# Side-chain chemistry of an Fv against a Sphingomonas 2-oxoglutarate dehydrogenase E1 sequence

This site posed a mixed chemical problem. Its helices and loops set long, charged arginines and glutamates beside small aliphatic residues and glycines, which offer little but backbone. A binder had to accommodate both charge and shape. The target was the 2-oxoglutarate dehydrogenase E1 component from Sphingomonas, possibly just one domain of it.

Target sequence: MKLVDYLEAHSLTHEQFAGILGCSQPTVTRFVHGIRRPSRFLMRRIAEATGGVVTPNDFLDESPPPFQDPPRRHRRTAPGMATA

Starting antibody Fv: VH: EVQLQESGPSLVKPSQTLSLTCSVTGDSVTRGLRSWIRKFPGNKLEYMGYIYSDGYIDYHPSLKSRISITRDTSKNQHYLQLSSVTTEDTATYYCANNGTGYWGEGTLVTVSA VL: DIVLTQSPATLSVTPGDSVSLSCRASQSIFMNLHWYQQKSHESPRLLIKYASTLQSGIPSRFSGSGSGTDFTLSINSVETEDFGMYFCQQSRDESRTFGGGTKLEIK

Co-folded model of the target and the binder:
């Protein structure tokens, strides 16, 4: 389950979930918007907090960027950082 | 429908290894955070260690030198081994899923000569 | 280790009373505080996770509040099935410490 869908289904704000993870609200907002992937530490805390319904695979970018370039084009989400 | 069941010997001799199995039904052992907890005489609870869905394991610092937690996804089980036991390891042992809050029924293990 | 101090140790009440149980952490644990109930001859049952989130299947007379170091479990209109032990437990660090418990008993 995507993190945004979990938060909506459980009526959790980004601020409330940040308190659960022990990180900042902007950090959760970045995770929800796909701007940054959670660190391995925060991924484990997310999995624990959601009972395992939000998994590392739910943060993978499955789509290539919208513009096609010559061969070897890659678009990667930056790795998450532990900040809390 | 979801059930966790501890199994293993109820009596272990000092210096031996205590080995317990948690059998999980109605859920995958890789889902959530799986843990072992023990309750001592006098109602004191202690988390012993836990295994994450990705296989990463954390142990309580006081037990690191003699504890091992493993799992077998094909059998849908996870395991506790505690080496070099003493009578102070006498407790009721539980397995649990931390995310769902489901615990097994517990099994009393007595360490006695 | 993060120490959790529960008070009172014993709380004697009549069914229908409303009660509050306290858990204090030795350092900030943010919202990483969970409440369990354990009745005689039963395994612990999760009531509240992450300070205030009611676990599925738990009656709405249970509620949790607090963050940081001071946390409260409240029971509105205690019922006879509510008597037993109540434990808080933190998940901020690897020790995942339990409190010493509060016994809720009939007056």
């Amino acid at each position: 389950m995507k993190l945004v869908d979990y938060l909506e289904a459980h009526s959790l704000t980004h601020e409330q979930f940040a308190g659960i993870l022990g990180c900042s609200q902007p950090t959760v907002t970045r995770f929800v918007h796909g701007i940054r992937r959670p660190s391995r530490f925060l991924m484990r805390r997310i999995a624990e907090a959601t009972g395992g319904v939000v998994t590392p695979n739910d943060f993978l970018d499955e789509s290539p960027p919208p513009f096609q370039d010559p061969p070897r084009r890659h678009r990667r989400t930056a790795p998450g950082m532990a900040t809390a | 429908e979801v059930q966790l069941q501890e199994s293993g010997p109820s009596l272990v001799k000092p210096s031996q290894t205590l080995s317990l199995t948690c059998s999980v039904t109605g859920d995958s052992v890789t889902r959530g955070l799986r843990s072992w907890i023990r309750k001592f005489p006098g109602n004191k609870l202690e988390y012993m260690g836990y295994i994450y869905s990705d296989g990463y394991i954390d142990y309580h610092p006081s037990l690191k030198s003699r504890i091992s937690i493993t799992r077998d996804t094909s059998k849908n089980q996870h395991y506790l081994q505690l080496s070099s036991v003493t009578t102070e390891d006498t407790a009721t042992y539980y397995c649990a899923n931390n995310g769902t809050g489901y615990w097994g029924e517990g099994t009393l293990v007595t360490v006695s000569a | 280790d993060i120490v959790l101090t529960q008070s009172p140790a014993t709380l004697s009440v009549t069914p229908g009373d409303s009660v509050s149980l306290s858990c204090r952490a030795s350092q900030s644990i943010f919202m990483n505080l969970h409440w369990y109930q354990q009745k005689s001859h039963e395994s612990p049952r999760l009531l509240i996770k992450y300070a205030s989130t009611l676990q599925s299947g738990i009656p709405s007379r249970f509620s949790g509040s607090g963050s940081g170091t001071d946390f409260t479990l409240s029971i509105n209109s205690v019922e006879t099935e509510d008597f037993g032990m109540y434990f808080c437990q933190q998940s901020r660090d690897e020790s995942r410490t339990f409190g010493g418990g509060t016994k809720l008993e009939i007056k």

All structures were predicted, and every outcome came from comparing computed interfaces, with nothing measured. HC and LC mark the binder's heavy and light chains, each numbered sequentially; residues without a chain label belong to the target. Each step was compared with the template, the best design up to that point.

## Step 1: LC F30Y + LC M31L

The modelled interface improved, and this pair entered the template. In CDR-L1, LC F30 had rested against G22, whereas tyrosine reached G19 too. LC L31 kept methionine's backbone hydrogen bond and packing with G19 and added I20. Broader coverage of this largely nonpolar patch probably helped, though neither substitution was tested alone.

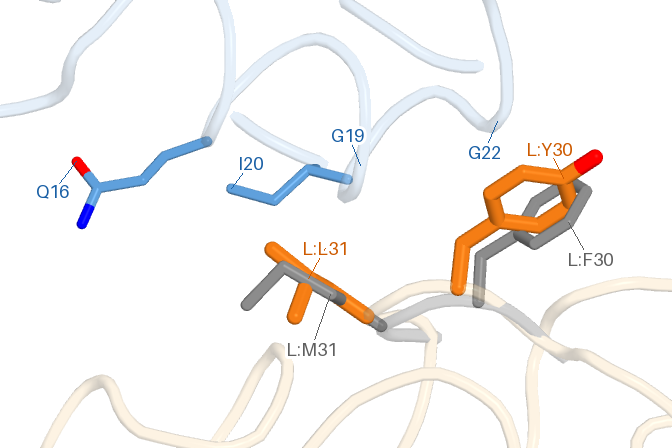
LC F30Y + LC M31L near G19, I20 and G22, with old side chains gray, new ones orange and target residues blue. Throughout, dashed lines are the polar contacts of just the one model drawn; a bond that most other predictions lack is treated as absent in the text.

## Step 2: LC L31I + LC N32W

The modelled interface deteriorated sharply, and no reliable binding geometry emerged. LC L31 had lain against G19 and I20, while LC N32 hydrogen-bonded to R45. Isoleucine branches closer to the backbone and tryptophan is far larger than asparagine, so crowding was one possible cause.

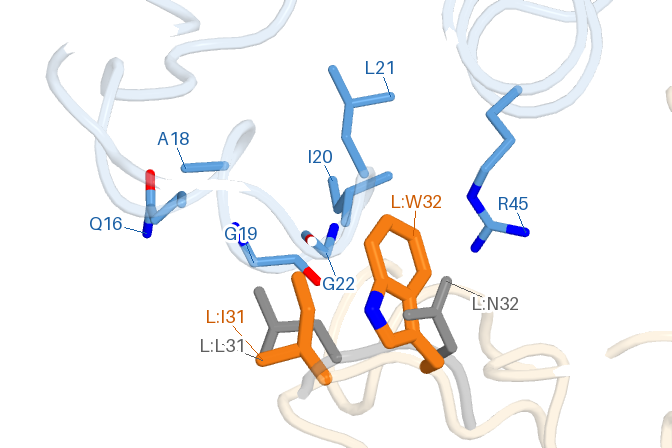
LC L31I + LC N32W overlaid on the template pose near G19, I20 and R45.

## Step 3: HC D54L + HC Y56H

A large deterioration followed, with the Fv's position left uncertain. Both original CDR-H2 residues had touched R44, and HC D54 had formed a salt bridge with it. Leucine cannot pair with that charge, and histidine offers a smaller ring than tyrosine.

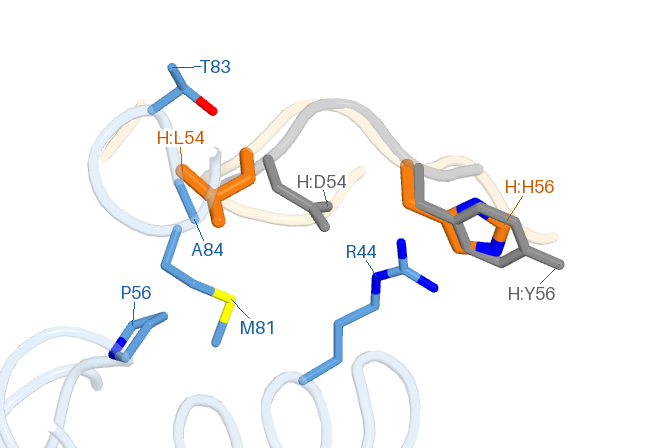
HC D54L + HC Y56H superimposed on the template pose around R44.

## Step 4: HC D54Y + LC Y50M

Here the modelled interface became much worse, and the complex could not be placed reliably. The pair removed the carboxylate facing R44 and the CDR-L2 ring covering I20 and A49. Either loss could have been responsible.

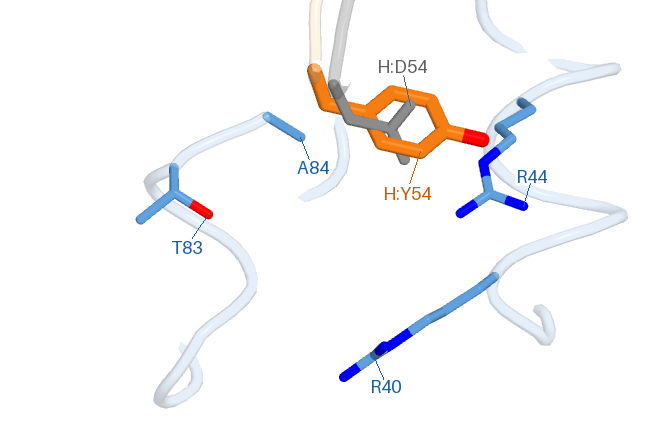
HC D54Y laid over the template pose near R40 and R44.

## Step 5: HC Y52W + HC Y56K

The modelled interface deteriorated, and the template was retained. Tryptophan extended the contact of HC position 52 from R44 to R45 and E48, and HC R31 gained contact with G52. HC K56 still touched R44 but placed a positive charge beside it. That repulsion may have outweighed the added surface.

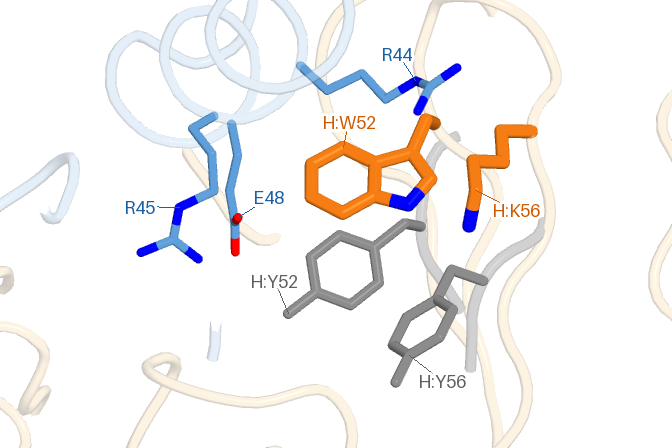
HC Y52W + HC Y56K beside R44, R45 and E48.

## Step 6: HC G99F + LC Y30R + LC T53I

These substitutions improved the modelled interface and were carried forward. In CDR-H3, HC G99 had only grazed G51, but phenylalanine spread across A47, E48, G51 and G52. LC I53 reached L12, where threonine had made no steady contact. LC R30 kept tyrosine's contacts with G19 and G22 and hydrogen-bonded to the G19 backbone, although its charge lay near R45.

The pose shifted, and framework residue LC K49 gained a hydrogen bond to the A49 backbone. LC L31 lost its packing with G19, while LC N32 and LC S91 lost their bonds to R45. New nonpolar contact plausibly paid for these losses, but the credit could not be divided.

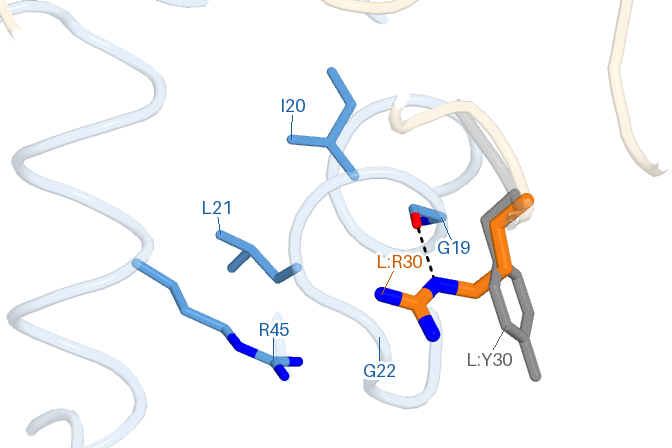
LC Y30R near G19, G22 and R45, with the old binder laid onto the new pose.

## Step 7: HC D54E + LC R96L

The modelled interface deteriorated severely, leaving no dependable pose. HC D54 had paired with R44, and LC R96 in CDR-L3 with E48. Glutamate preserved the first charge on a longer side chain, while leucine ruled out the second salt bridge. The effect of glutamate alone remained unknown.

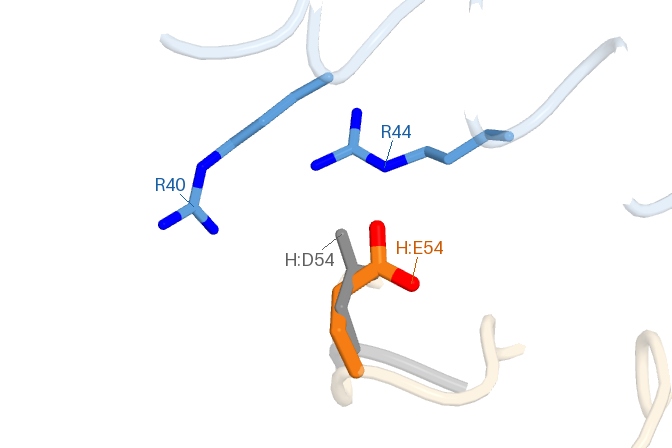
HC D54E overlaid on the template pose near R40 and R44.

## Step 8: HC L33F + LC L31N + LC N32D

The result was a far poorer modelled interface with an unresolved geometry. HC L33 in CDR-H1 had touched E48, LC L31 had met Q16 and I20, and LC N32 had hydrogen-bonded to the I20 backbone. Added bulk beside E48 or a more polar surface facing I20 may have interfered. Aspartate also lacks asparagine's hydrogen-bond donor.

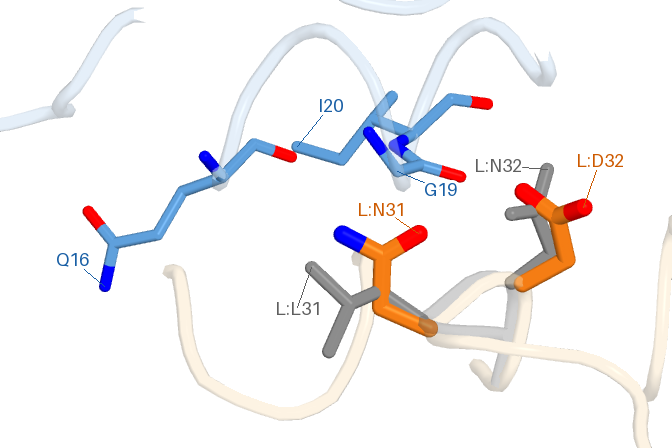
LC L31N + LC N32D placed on the template pose near Q16, G19 and I20.

## Step 9: LC L31R + LC R96Y

This pair caused a steep deterioration. LC R31 still touched I20 but lost leucine's contact with Q16. LC Y96 replaced the salt bridge to E48 with a hydrogen bond, suggesting that a neutral donor might be an inadequate stand-in for the charge.

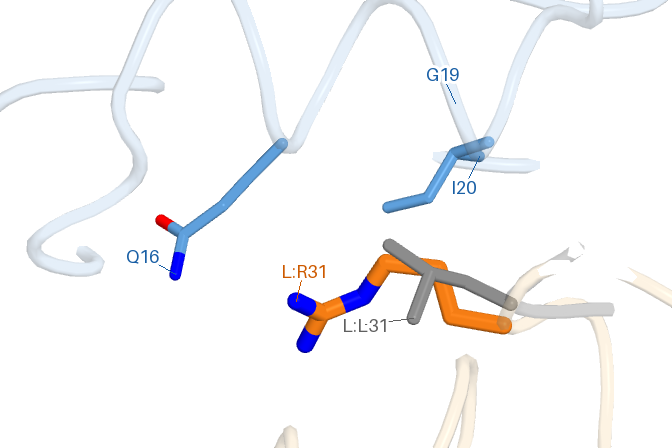
LC L31R beside Q16, G19 and I20.

## Step 10: HC F99M + LC Y50Q

The modelled interface worsened as the pose moved. HC M99 traded phenylalanine's broad coverage for contact with V53 and a backbone hydrogen bond to G51. LC Q50 kept I20 but lost A49. HC L33 bonded to the G51 backbone and HC Y50 engaged E48, while LC R30, LC L31 and LC K49 lost contacts. The new hydrogen bonds apparently did not make up for the missing rings.

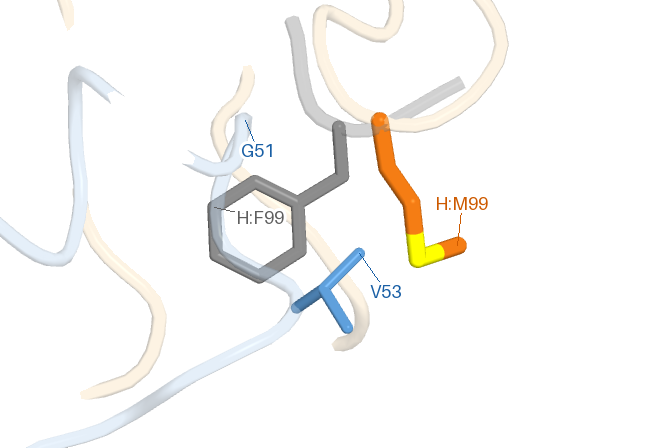
HC F99M near G51 and V53, with the old binder laid onto the new pose.

## Step 11: HC F99Y + LC R96F

A major deterioration resulted, and no trustworthy arrangement was predicted. Tyrosine added only a hydroxyl to the ring that had covered A47, E48, G51 and G52, but LC F96 removed the charge paired with E48. The latter was a plausible cause, though a hydroxyl clash could not be excluded.

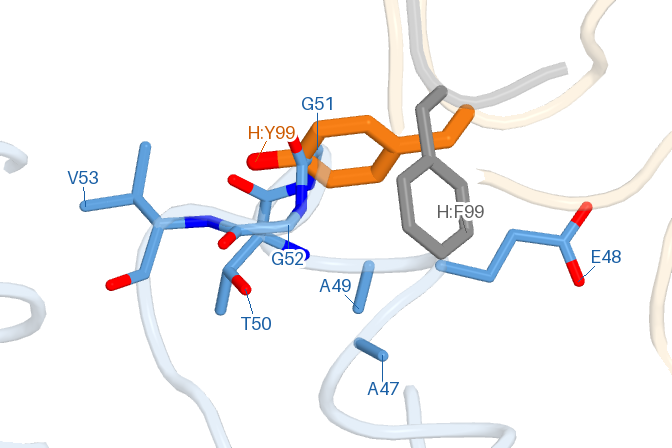
HC F99Y superimposed on the template pose near A47, E48, G51 and G52.

## Step 12: HC F99L + LC K49L

The modelled interface deteriorated greatly and the pose shifted. HC L99 merely brushed E48 and G51, while LC L49 gave up the hydrogen bond to the A49 backbone for a glancing contact with Y6. HC T100 gained G51, and LC L31 lost Q16. Leucine seemed to replace neither the ring's breadth nor lysine's donor.

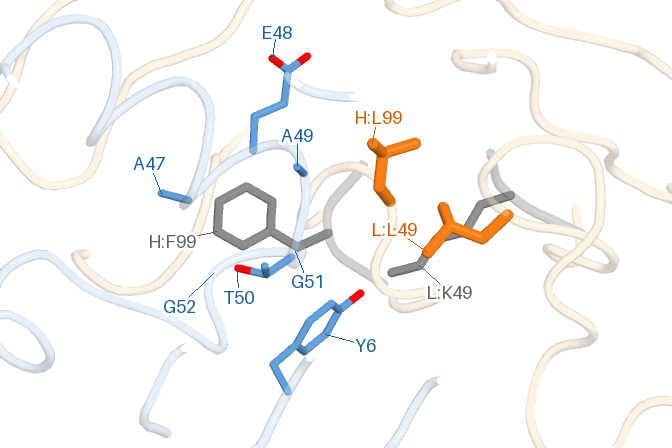
HC F99L + LC K49L near Y6, E48, A49 and G51.

## Step 13: HC Y52D + LC L31N

With this pair the modelled interface fell far below the template's, and its geometry was doubtful. HC Y52 had lain against R44, and LC L31 against Q16 and I20. Aspartate could in principle attract R44, but both replacements probably sacrificed useful packing surface.

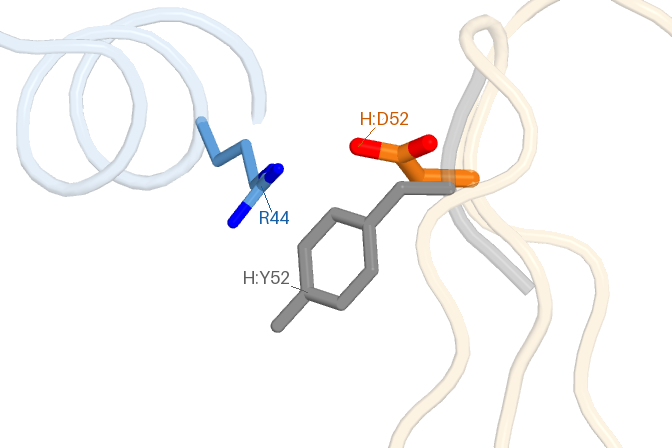
HC Y52D overlaid on the template pose beside R44.

## Step 14: HC L33K + HC Y52N

The deterioration was large, and the binding mode remained unsettled. Lysine replaced the leucine touching E48, and asparagine replaced the ring against R44. Any attraction between lysine and E48 appeared insufficient to rescue the pair.

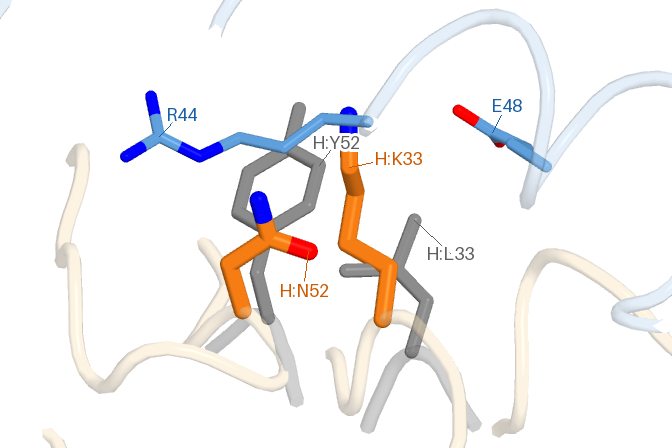
HC L33K + HC Y52N laid over the template pose near R44 and E48.

## Step 15: HC L33G + LC N32P

The modelled interface improved, making this variant the template. HC G33 gave up leucine's contact with E48, and in the shifted pose HC Y50 met that residue. LC P32 exchanged asparagine's hydrogen bond to the I20 backbone for packing against I20, and LC L31 regained G19. LC R30 moved its hydrogen bond from the G19 backbone to that of C23 and lost G22, while HC F99 lost A47.

Glycine may have made room, and proline may have stiffened CDR-L1, but the contacts alone did not explain the net gain.

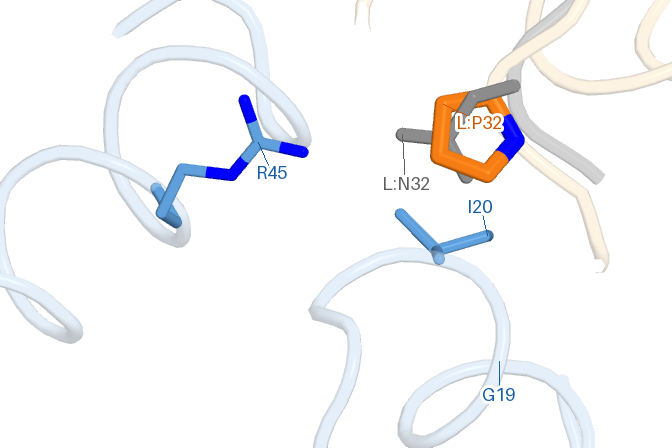
LC N32P near G19, I20 and R45.

## Step 16: HC Y52E + LC R30V + LC S91F

The modelled interface deteriorated drastically, and its pose could not be trusted. HC Y52 had spanned R44 and E48, so glutamate removed a ring and risked repelling E48. Valine could not reproduce the hydrogen bond from LC R30 to C23. LC S91 had bonded to R45 through its backbone, which phenylalanine's bulk may have displaced.

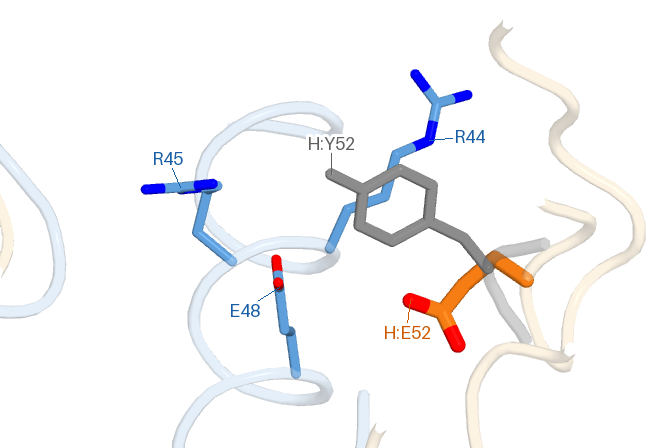
HC Y52E superimposed on the template pose near R44, R45 and E48.

## The resulting design

The best design came from step 15. It carried HC L33G + HC G99F + LC F30R + LC M31L + LC N32P + LC T53I, and its confidently modelled interface was far better than the starting one.

Final sequence: VH: EVQLQESGPSLVKPSQTLSLTCSVTGDSVTRGGRSWIRKFPGNKLEYMGYIYSDGYIDYHPSLKSRISITRDTSKNQHYLQLSSVTTEDTATYYCANNFTGYWGEGTLVTVSA VL: DIVLTQSPATLSVTPGDSVSLSCRASQSIRLPLHWYQQKSHESPRLLIKYASILQSGIPSRFSGSGSGTDFTLSINSVETEDFGMYFCQQSRDESRTFGGGTKLEIK

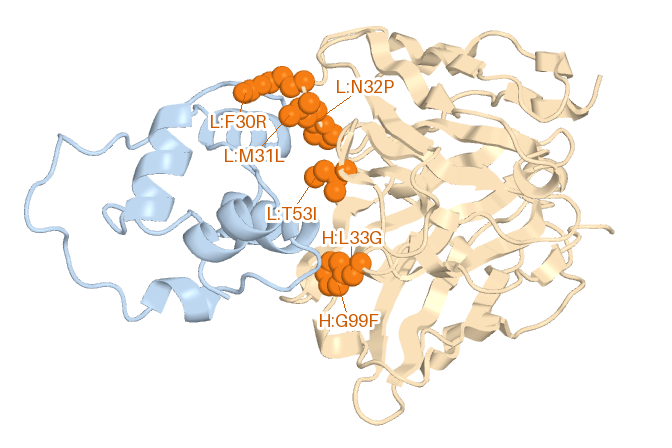
The whole final complex, with the target pale blue, the binder pale orange and side chains that differ from the start as orange spheres.

## What the target wants from a binder

The predictions favored charge pairing supported by aromatic packing. HC D54 paired with R44, flanked by HC Y52 and HC Y56, while LC R96 paired with E48 alongside HC Y50 and HC Y52. The LC S91 backbone bonded to R45.

The uncharged patches favored nonpolar surface: HC F99 over G51 and G52, LC L31 and LC P32 against I20, and LC Y50 across I20 and A49. Exposed backbone took hydrogen bonds from LC R30 at C23 and HC R31 at G51. HC position 33 needed no side chain in this setting.

The predictions argued against removing either salt bridge, putting lysine beside R44, making LC position 31 polar, or replacing the rings at HC 52, HC 99 and LC 50 with nonaromatic side chains. Because substitutions always came in groups, these preferences remained inferences about individual positions.